Q: The target is UPF0102 protein E2O90_08410 from Alphaproteobacteria: MTGRGTHGDRRRQARGRGRRAEALAALFLVCKGYRIVERSFRTRGGEIDIVALRGKTLAMVEVKYRARKADAAWSITPAQRRRIALCARGFIAAHPRFAGHYIRFDAVLMAPWRPPTHLRDAWRC

The starting antibody Fv, numbered sequentially along each chain, is: VH: EVQLQESGPSLVKPSQTLSLTCSVTGDVDDDDRWNWIRKFPGNKLEYMGYIRAEVLFYYNPSLKSRISITRDTSKNQYYLQLNSVTTEDTATYYCARSNYIIAMDYWGQGTTLTVSS VL: DVLMTQTPLSLPVSLGDQASISCRSSQSVQTLFGENLLEWYLQKPGQSPKLLIYKASNRYSGVPDRFSGSGSGTDFTLKISRVEAEDLGVYYCFQNLGSRWTFGAGTKLELK

Here is the predicted structure of the unmutated complex.
């Protein structure tokens, strides 16, 4: 319980793990045949971690990293699901070439020392 | 190409825990959802919940405090537990498979469970 | 909660008739991207429910083309163009958009 730097160290470690988790999830999706269209797409109301394309499906991917995959799954709240969906509408508006594509909301769940789990169609909005 | 079969007791006393098993044979996919549904006397259907990928599950909010859905992937078995049952839990219980493309397309035969003293 | 109201609750028919079953939801079941998350199931006497229609209008594999689903948002219809004996039973609509997934009360299709 040293005061100096413990909160700052945790925040830096959390940001570092988040960036590594997103990068690994993107690599994992590429290995599954997805093309990464965008990473960290932001609007005022939300953010999409990864926009990935395969065939006629545009996957809006949320990456969650926790000590256990079950904890990661539960961290995708209804409010977050709606924010991602609204952000996805903004993405489609900004990229009309995808207007005819199917939109799917996916999760990539990650935990230390475990392979990633890709949940296709994890929620609908 | 998938077959489901429910099994478990046909009679449970009030305040006990209902425990049912769904046994699955055939071609299964990691993305499949394993759903539980019940039909009350009078033909009303209630969606109870699902499990997917051992780590993602959904429970009907009306059952959330009493329901648990789990799986044993080595046996392709899925389990329903419902705690603190009353006579209002008397129903025919079904398990059903769904996936991200198609709705609940394979159903078990159903098992009727009566809650009675 | 999304309430699903089916009408009629009982539909007596003669074989060969056209049948029409309505399902109305208290809230839209349409996604932000235009998909209607509405399904139709048939439960024949002594059998488990069977999927007929998903996403409001897509016939499941093996379902005869006399079955058709239509509608969007809050109002949905299942039509059977020529009722056959094997079509008798209870029809349920089901929605799975919101936080609570709900069935309609059912419509019993039966002979006059």

A: All structures and binding effects here are computed, not measured.

Q: The first round swaps heavy-chain arginine 52 to lysine, light-chain phenylalanine 33 to leucine and light-chain leucine 37 to glutamate. What happens?

A: Predicted binding is reduced. Heavy-chain Arg52 hydrogen-bonds to the backbone of target Arg120 and Asp121, while lysine reaches only Arg120. Light-chain Leu33 loses target Ala88. Light-chain Glu37 gains a salt bridge to target Arg124, apparently too little compensation.

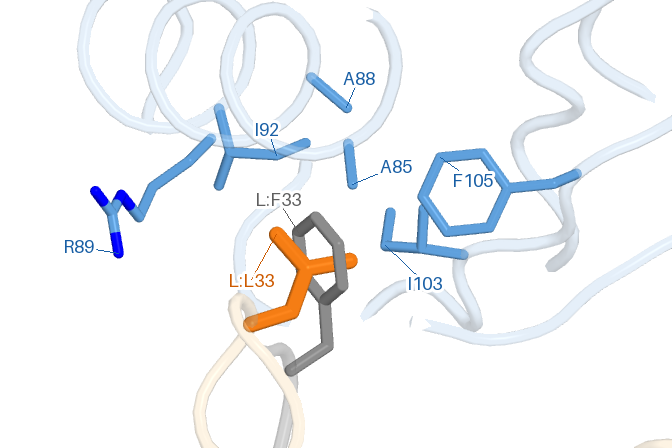
Light-chain phenylalanine 33 to leucine near target Ala88, Ile103 and Phe105, with the old side chain gray, the new orange and the target blue. In every panel, a dashed line is a polar contact in that particular model; the discussion ignores those that don't recur across predictions.

Q: What about light-chain leucine 32 to tyrosine?

A: Predicted binding is essentially unchanged. Tyrosine keeps leucine's contacts with target Ala85, Arg89 and Cys125 and adds Arg82 and Leu86. The backbone hydrogen bond to Cys125 persists and may matter more than extra bulk. Leucine stays.

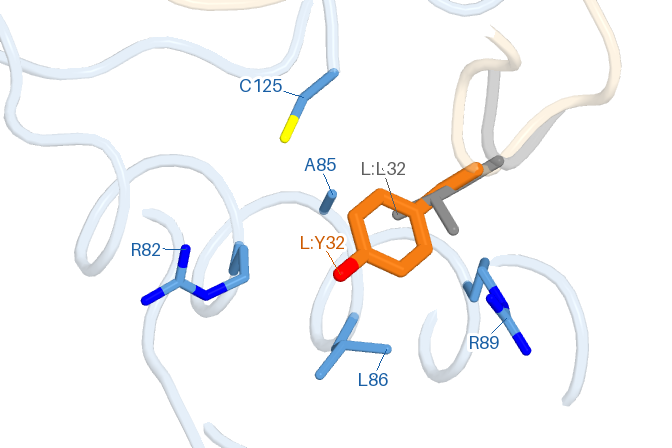
Light-chain leucine 32 to tyrosine beside target Arg82, Ala85, Leu86 and Arg89.

Q: And heavy-chain alanine 53 to valine, with light-chain leucine 32 to arginine and phenylalanine 33 to valine?

A: This is predicted to diminish binding greatly. No reliable bound arrangement emerges, so any explanation is tentative. Arginine might be repelled by target Arg89, and valine at light-chain 33 may be too small to cover target Ile103 and Phe105.

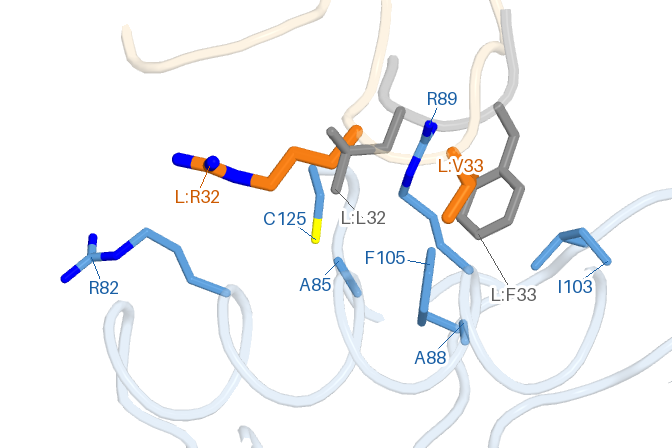
Light-chain leucine 32 to arginine and phenylalanine 33 to valine near target Arg89, Ile103 and Phe105.

Q: How does heavy-chain serine 98 to phenylalanine fare?

A: Predicted binding is improved. Serine makes no lasting target contact, whereas the ring rests against target Arg124, plausibly because aromatic faces suit arginine's flat, charged tip. Heavy-chain Asp29 also gains a salt bridge to target Arg120, and heavy-chain Tyr100 a hydrogen bond to target Arg104. This becomes the working design.

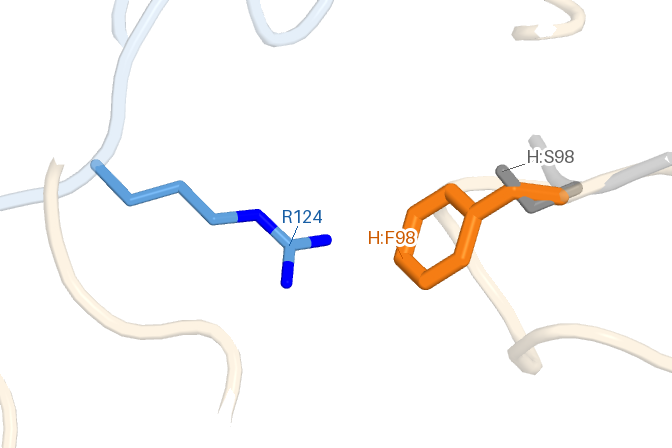
Heavy-chain serine 98 to phenylalanine beside target Arg124.

Q: Heavy-chain arginine 33 to lysine?

A: That is expected to hurt binding. Arginine forms both a salt bridge and a backbone hydrogen bond with target Asp121, which lysine only grazes. The charge is the same, so arginine's reach and branched tip seem to matter.

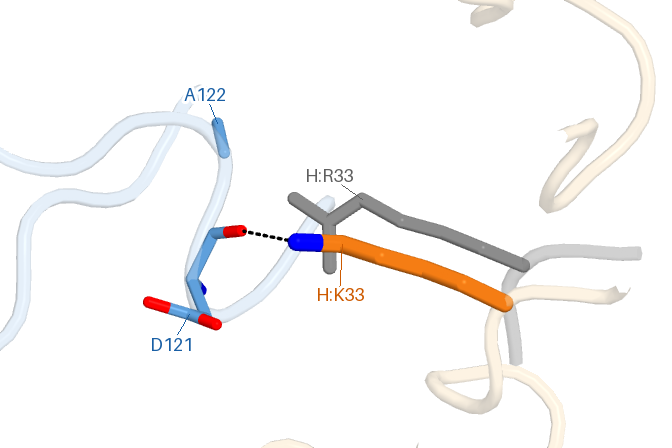
Heavy-chain arginine 33 to lysine near target Asp121 and Ala122.

Q: What about heavy-chain phenylalanine 57 to aspartate and tyrosine 100 to asparagine, plus light-chain glycine 98 to glutamine?

A: Together they reduce predicted binding. Heavy-chain 57 loses its packing against target Trp74. Asparagine at heavy-chain 100 still reaches target Arg120 and Asp121 but gives up Arg104 and Arg124. The glutamine finds no stable partner. Losing either ring could explain the result.

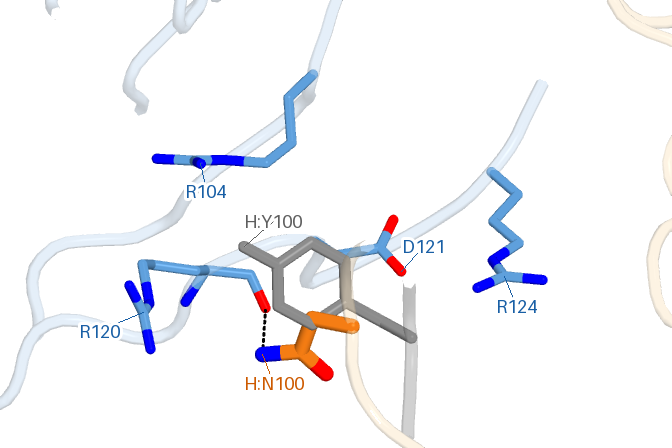
Heavy-chain tyrosine 100 to asparagine among target Arg104, Arg120, Asp121 and Arg124.

Q: Light-chain leucine 32 to methionine?

A: Predicted binding stays about level. Methionine, also hydrophobic, keeps leucine's contacts and adds target Leu86. As with tyrosine, covering more of this helix brings no evident benefit, and leucine remains.

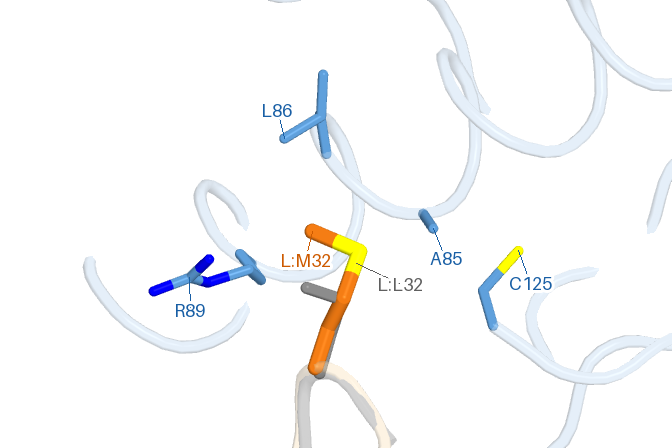
Light-chain leucine 32 to methionine beside target Ala85, Leu86, Arg89 and Cys125.

Q: And light-chain phenylalanine 33 to tryptophan?

A: The swap is predicted to diminish binding. Tryptophan retains target Ala88, Arg89, Ile103 and Phe105 and adds Ile92, so the contacts do not explain the decline. The larger ring may fit this mostly hydrophobic patch less comfortably.

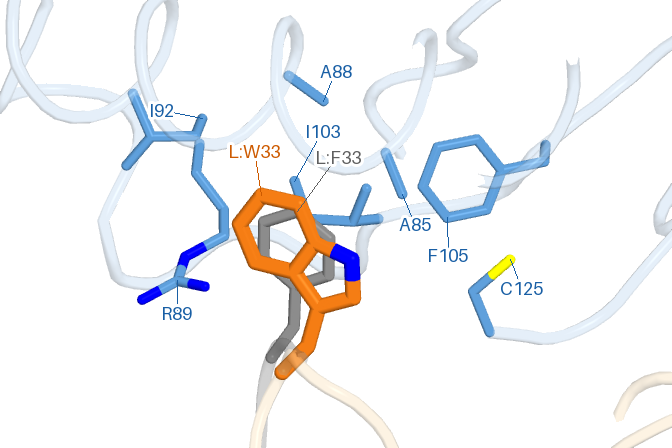
Light-chain phenylalanine 33 to tryptophan among target Ala88, Ile92, Ile103 and Phe105.

Q: What follows from heavy-chain tyrosine 100 to leucine, with light-chain leucine 32 to threonine and leucine 37 to phenylalanine?

A: Predicted binding is sharply reduced. Leucine at heavy-chain 100 loses target Arg104 and Asp121, and the threonine loses target Ala85 and its packing on Cys125. Light-chain 37 still contacts target Arg124, but heavy-chain Phe98 no longer does, and heavy-chain Arg33 loses its salt bridge. No single swap can be blamed.

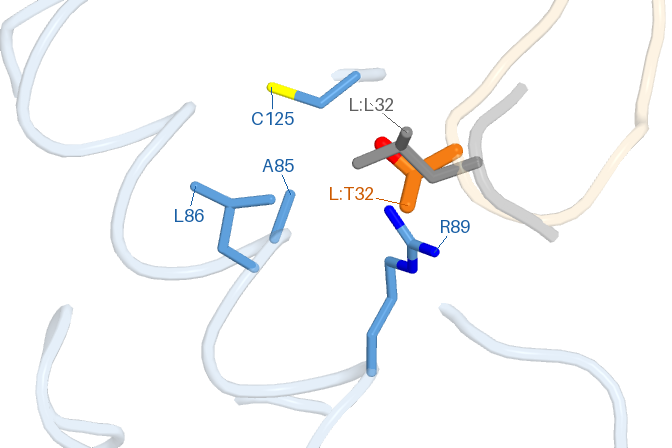
Light-chain leucine 32 to threonine near target Ala85, Arg89 and Cys125.

Q: How about heavy-chain valine 55 to proline, with light-chain leucine 37 to tyrosine and asparagine 96 to threonine?

A: These are expected to help binding, and all three enter the working design. Proline keeps valine's contact with target Ala70, adds Ala73 and may stiffen its loop. Tyrosine takes over leucine's packing against target Arg124. Threonine hydrogen-bonds to Arg124, as asparagine does, and adds a backbone hydrogen bond. Their separate contributions are unknown.

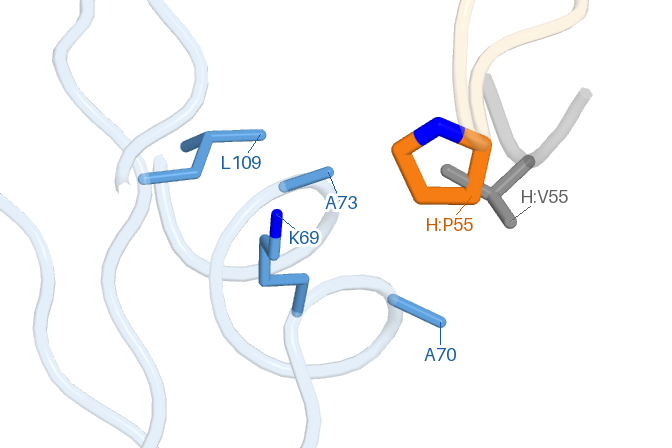
Heavy-chain valine 55 to proline near target Lys69, Ala70 and Ala73.

Q: And heavy-chain arginine 52 to glycine and tyrosine 100 to glutamine, with light-chain glycine 98 to asparagine?

A: Predicted binding is reduced. Glycine cannot supply arginine's hydrogen bonds to the backbone of target Arg120 and Asp121. Glutamine still touches both but loses target Arg104 and Arg124, and asparagine makes no consistent contact. The grip on this target loop probably loosens.

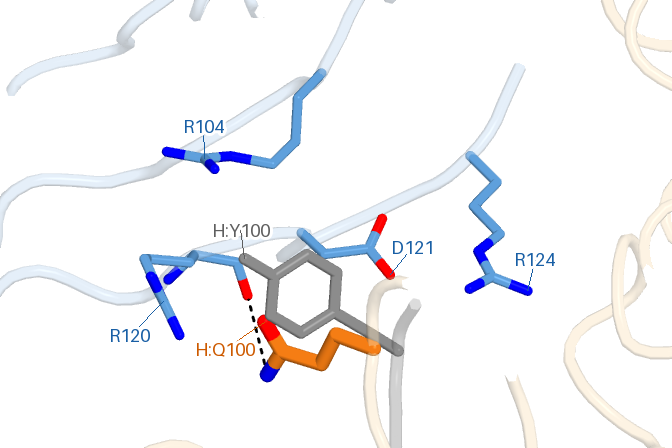
Heavy-chain tyrosine 100 to glutamine among target Arg104, Arg120, Asp121 and Arg124.

Q: What about heavy-chain arginine 52 to leucine and proline 55 to arginine, plus light-chain leucine 32 to isoleucine?

A: The combination is expected to hurt binding. Leucine at heavy-chain 52 lies against target Leu119 and Arg120 without the hydrogen bonds. Heavy-chain Arg55 leaves the target's alanines and approaches the like charge of target Arg114. Isoleucine keeps the old contacts and adds target Arg89. The antibody also shifts, separating heavy-chain Phe57 from target Trp74, so the cause is hard to isolate.

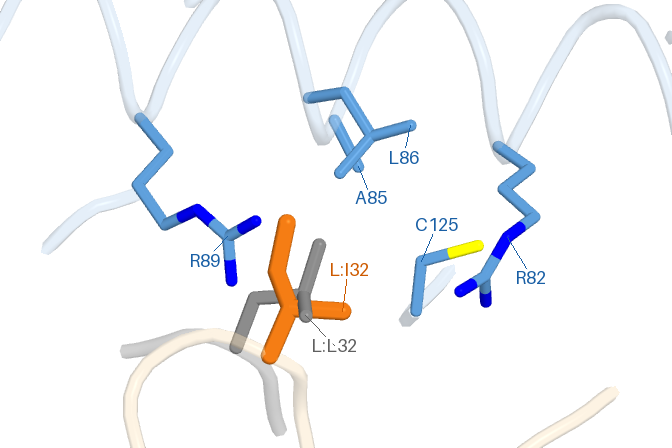
Light-chain leucine 32 to isoleucine beside target Ala85, Leu86, Arg89 and Cys125.

Q: Light-chain glycine 98 to glutamate?

A: There is no real change in predicted binding. Like glycine, glutamate only brushes target Arg124, forming no salt bridge despite its opposite charge. Glycine stays.

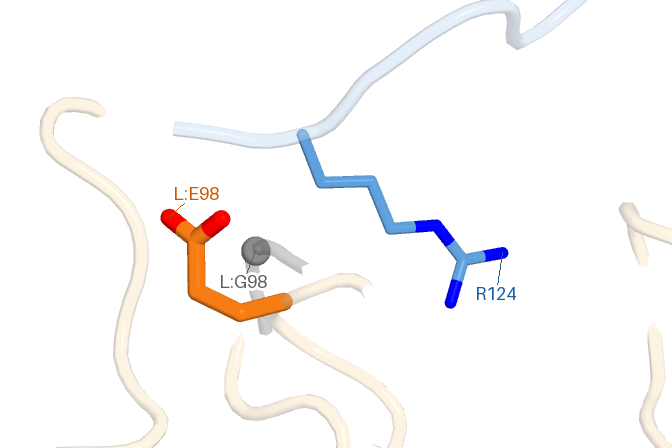
Light-chain glycine 98 to glutamate near target Arg124.

Q: Light-chain serine 99 to aspartate?

A: Predicted binding holds roughly steady, so serine is kept. Aspartate forms a salt bridge to target Arg81 where serine has no regular partner. The cost of shedding water from both charges may cancel the gain.

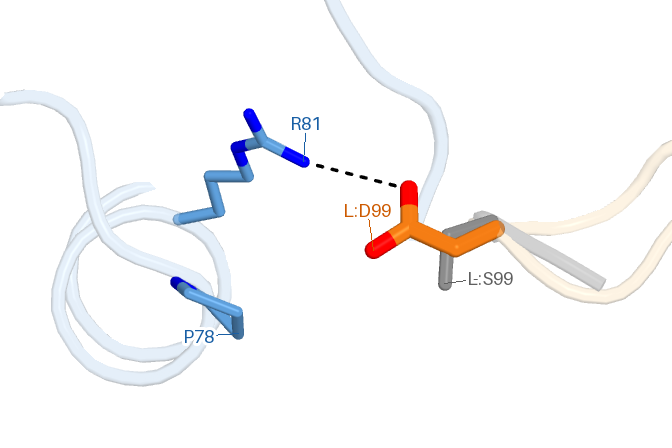
Light-chain serine 99 to aspartate near target Pro78 and Arg81.

Q: Which design comes out best?

A: It carries heavy-chain Pro55 and Phe98 with light-chain Tyr37 and Thr96, and its predicted binding is greatly improved over the start: VH: EVQLQESGPSLVKPSQTLSLTCSVTGDVDDDDRWNWIRKFPGNKLEYMGYIRAEPLFYYNPSLKSRISITRDTSKNQYYLQLNSVTTEDTATYYCARFNYIIAMDYWGQGTTLTVSS VL: DVLMTQTPLSLPVSLGDQASISCRSSQSVQTLFGENYLEWYLQKPGQSPKLLIYKASNRYSGVPDRFSGSGSGTDFTLKISRVEAEDLGVYYCFQTLGSRWTFGAGTKLELK

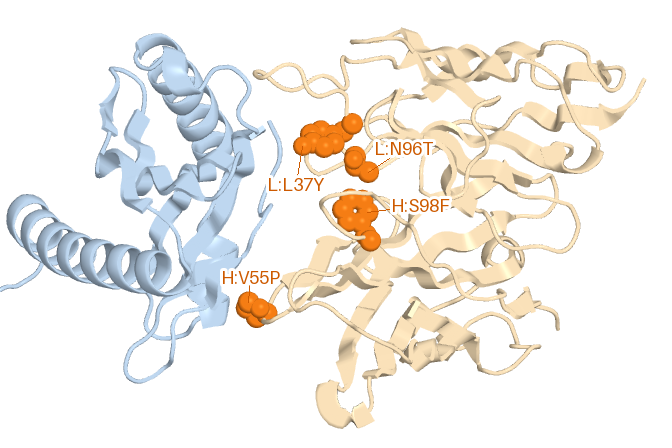
The final complex, with the target pale blue, the binder pale orange and side chains that differ from the start as orange spheres.

Q: What does this target want from a binder?

A: The predictions favor a close hold on the target loop from Arg120 to Cys125. Heavy-chain Asp29 and Asp31 pair with target Arg120, heavy-chain Arg33 and Arg52 hold target Asp121, and heavy-chain Tyr100 links that loop to target Arg104. Around target Arg124 they favor a ring at heavy-chain 98, with light-chain Tyr37 and Thr96 supported only jointly with heavy-chain Pro55.

Elsewhere they favor fitted hydrophobic side chains: heavy-chain Pro55, Leu56 and Phe57 along target Ala70, Ala73 and Trp74, and light-chain Phe33 against target Ile103 and Phe105. Light-chain 32, whose backbone bonds to target Cys125, accepts leucine, methionine or tyrosine.

They disfavor lysine at heavy-chain 33 and tryptophan at light-chain 33. Replacing heavy-chain Arg52 or Tyr100 also looks risky, though the evidence comes only from combined swaps. Acids at light-chain 98 or 99 bring no predicted gain, even near target arginines.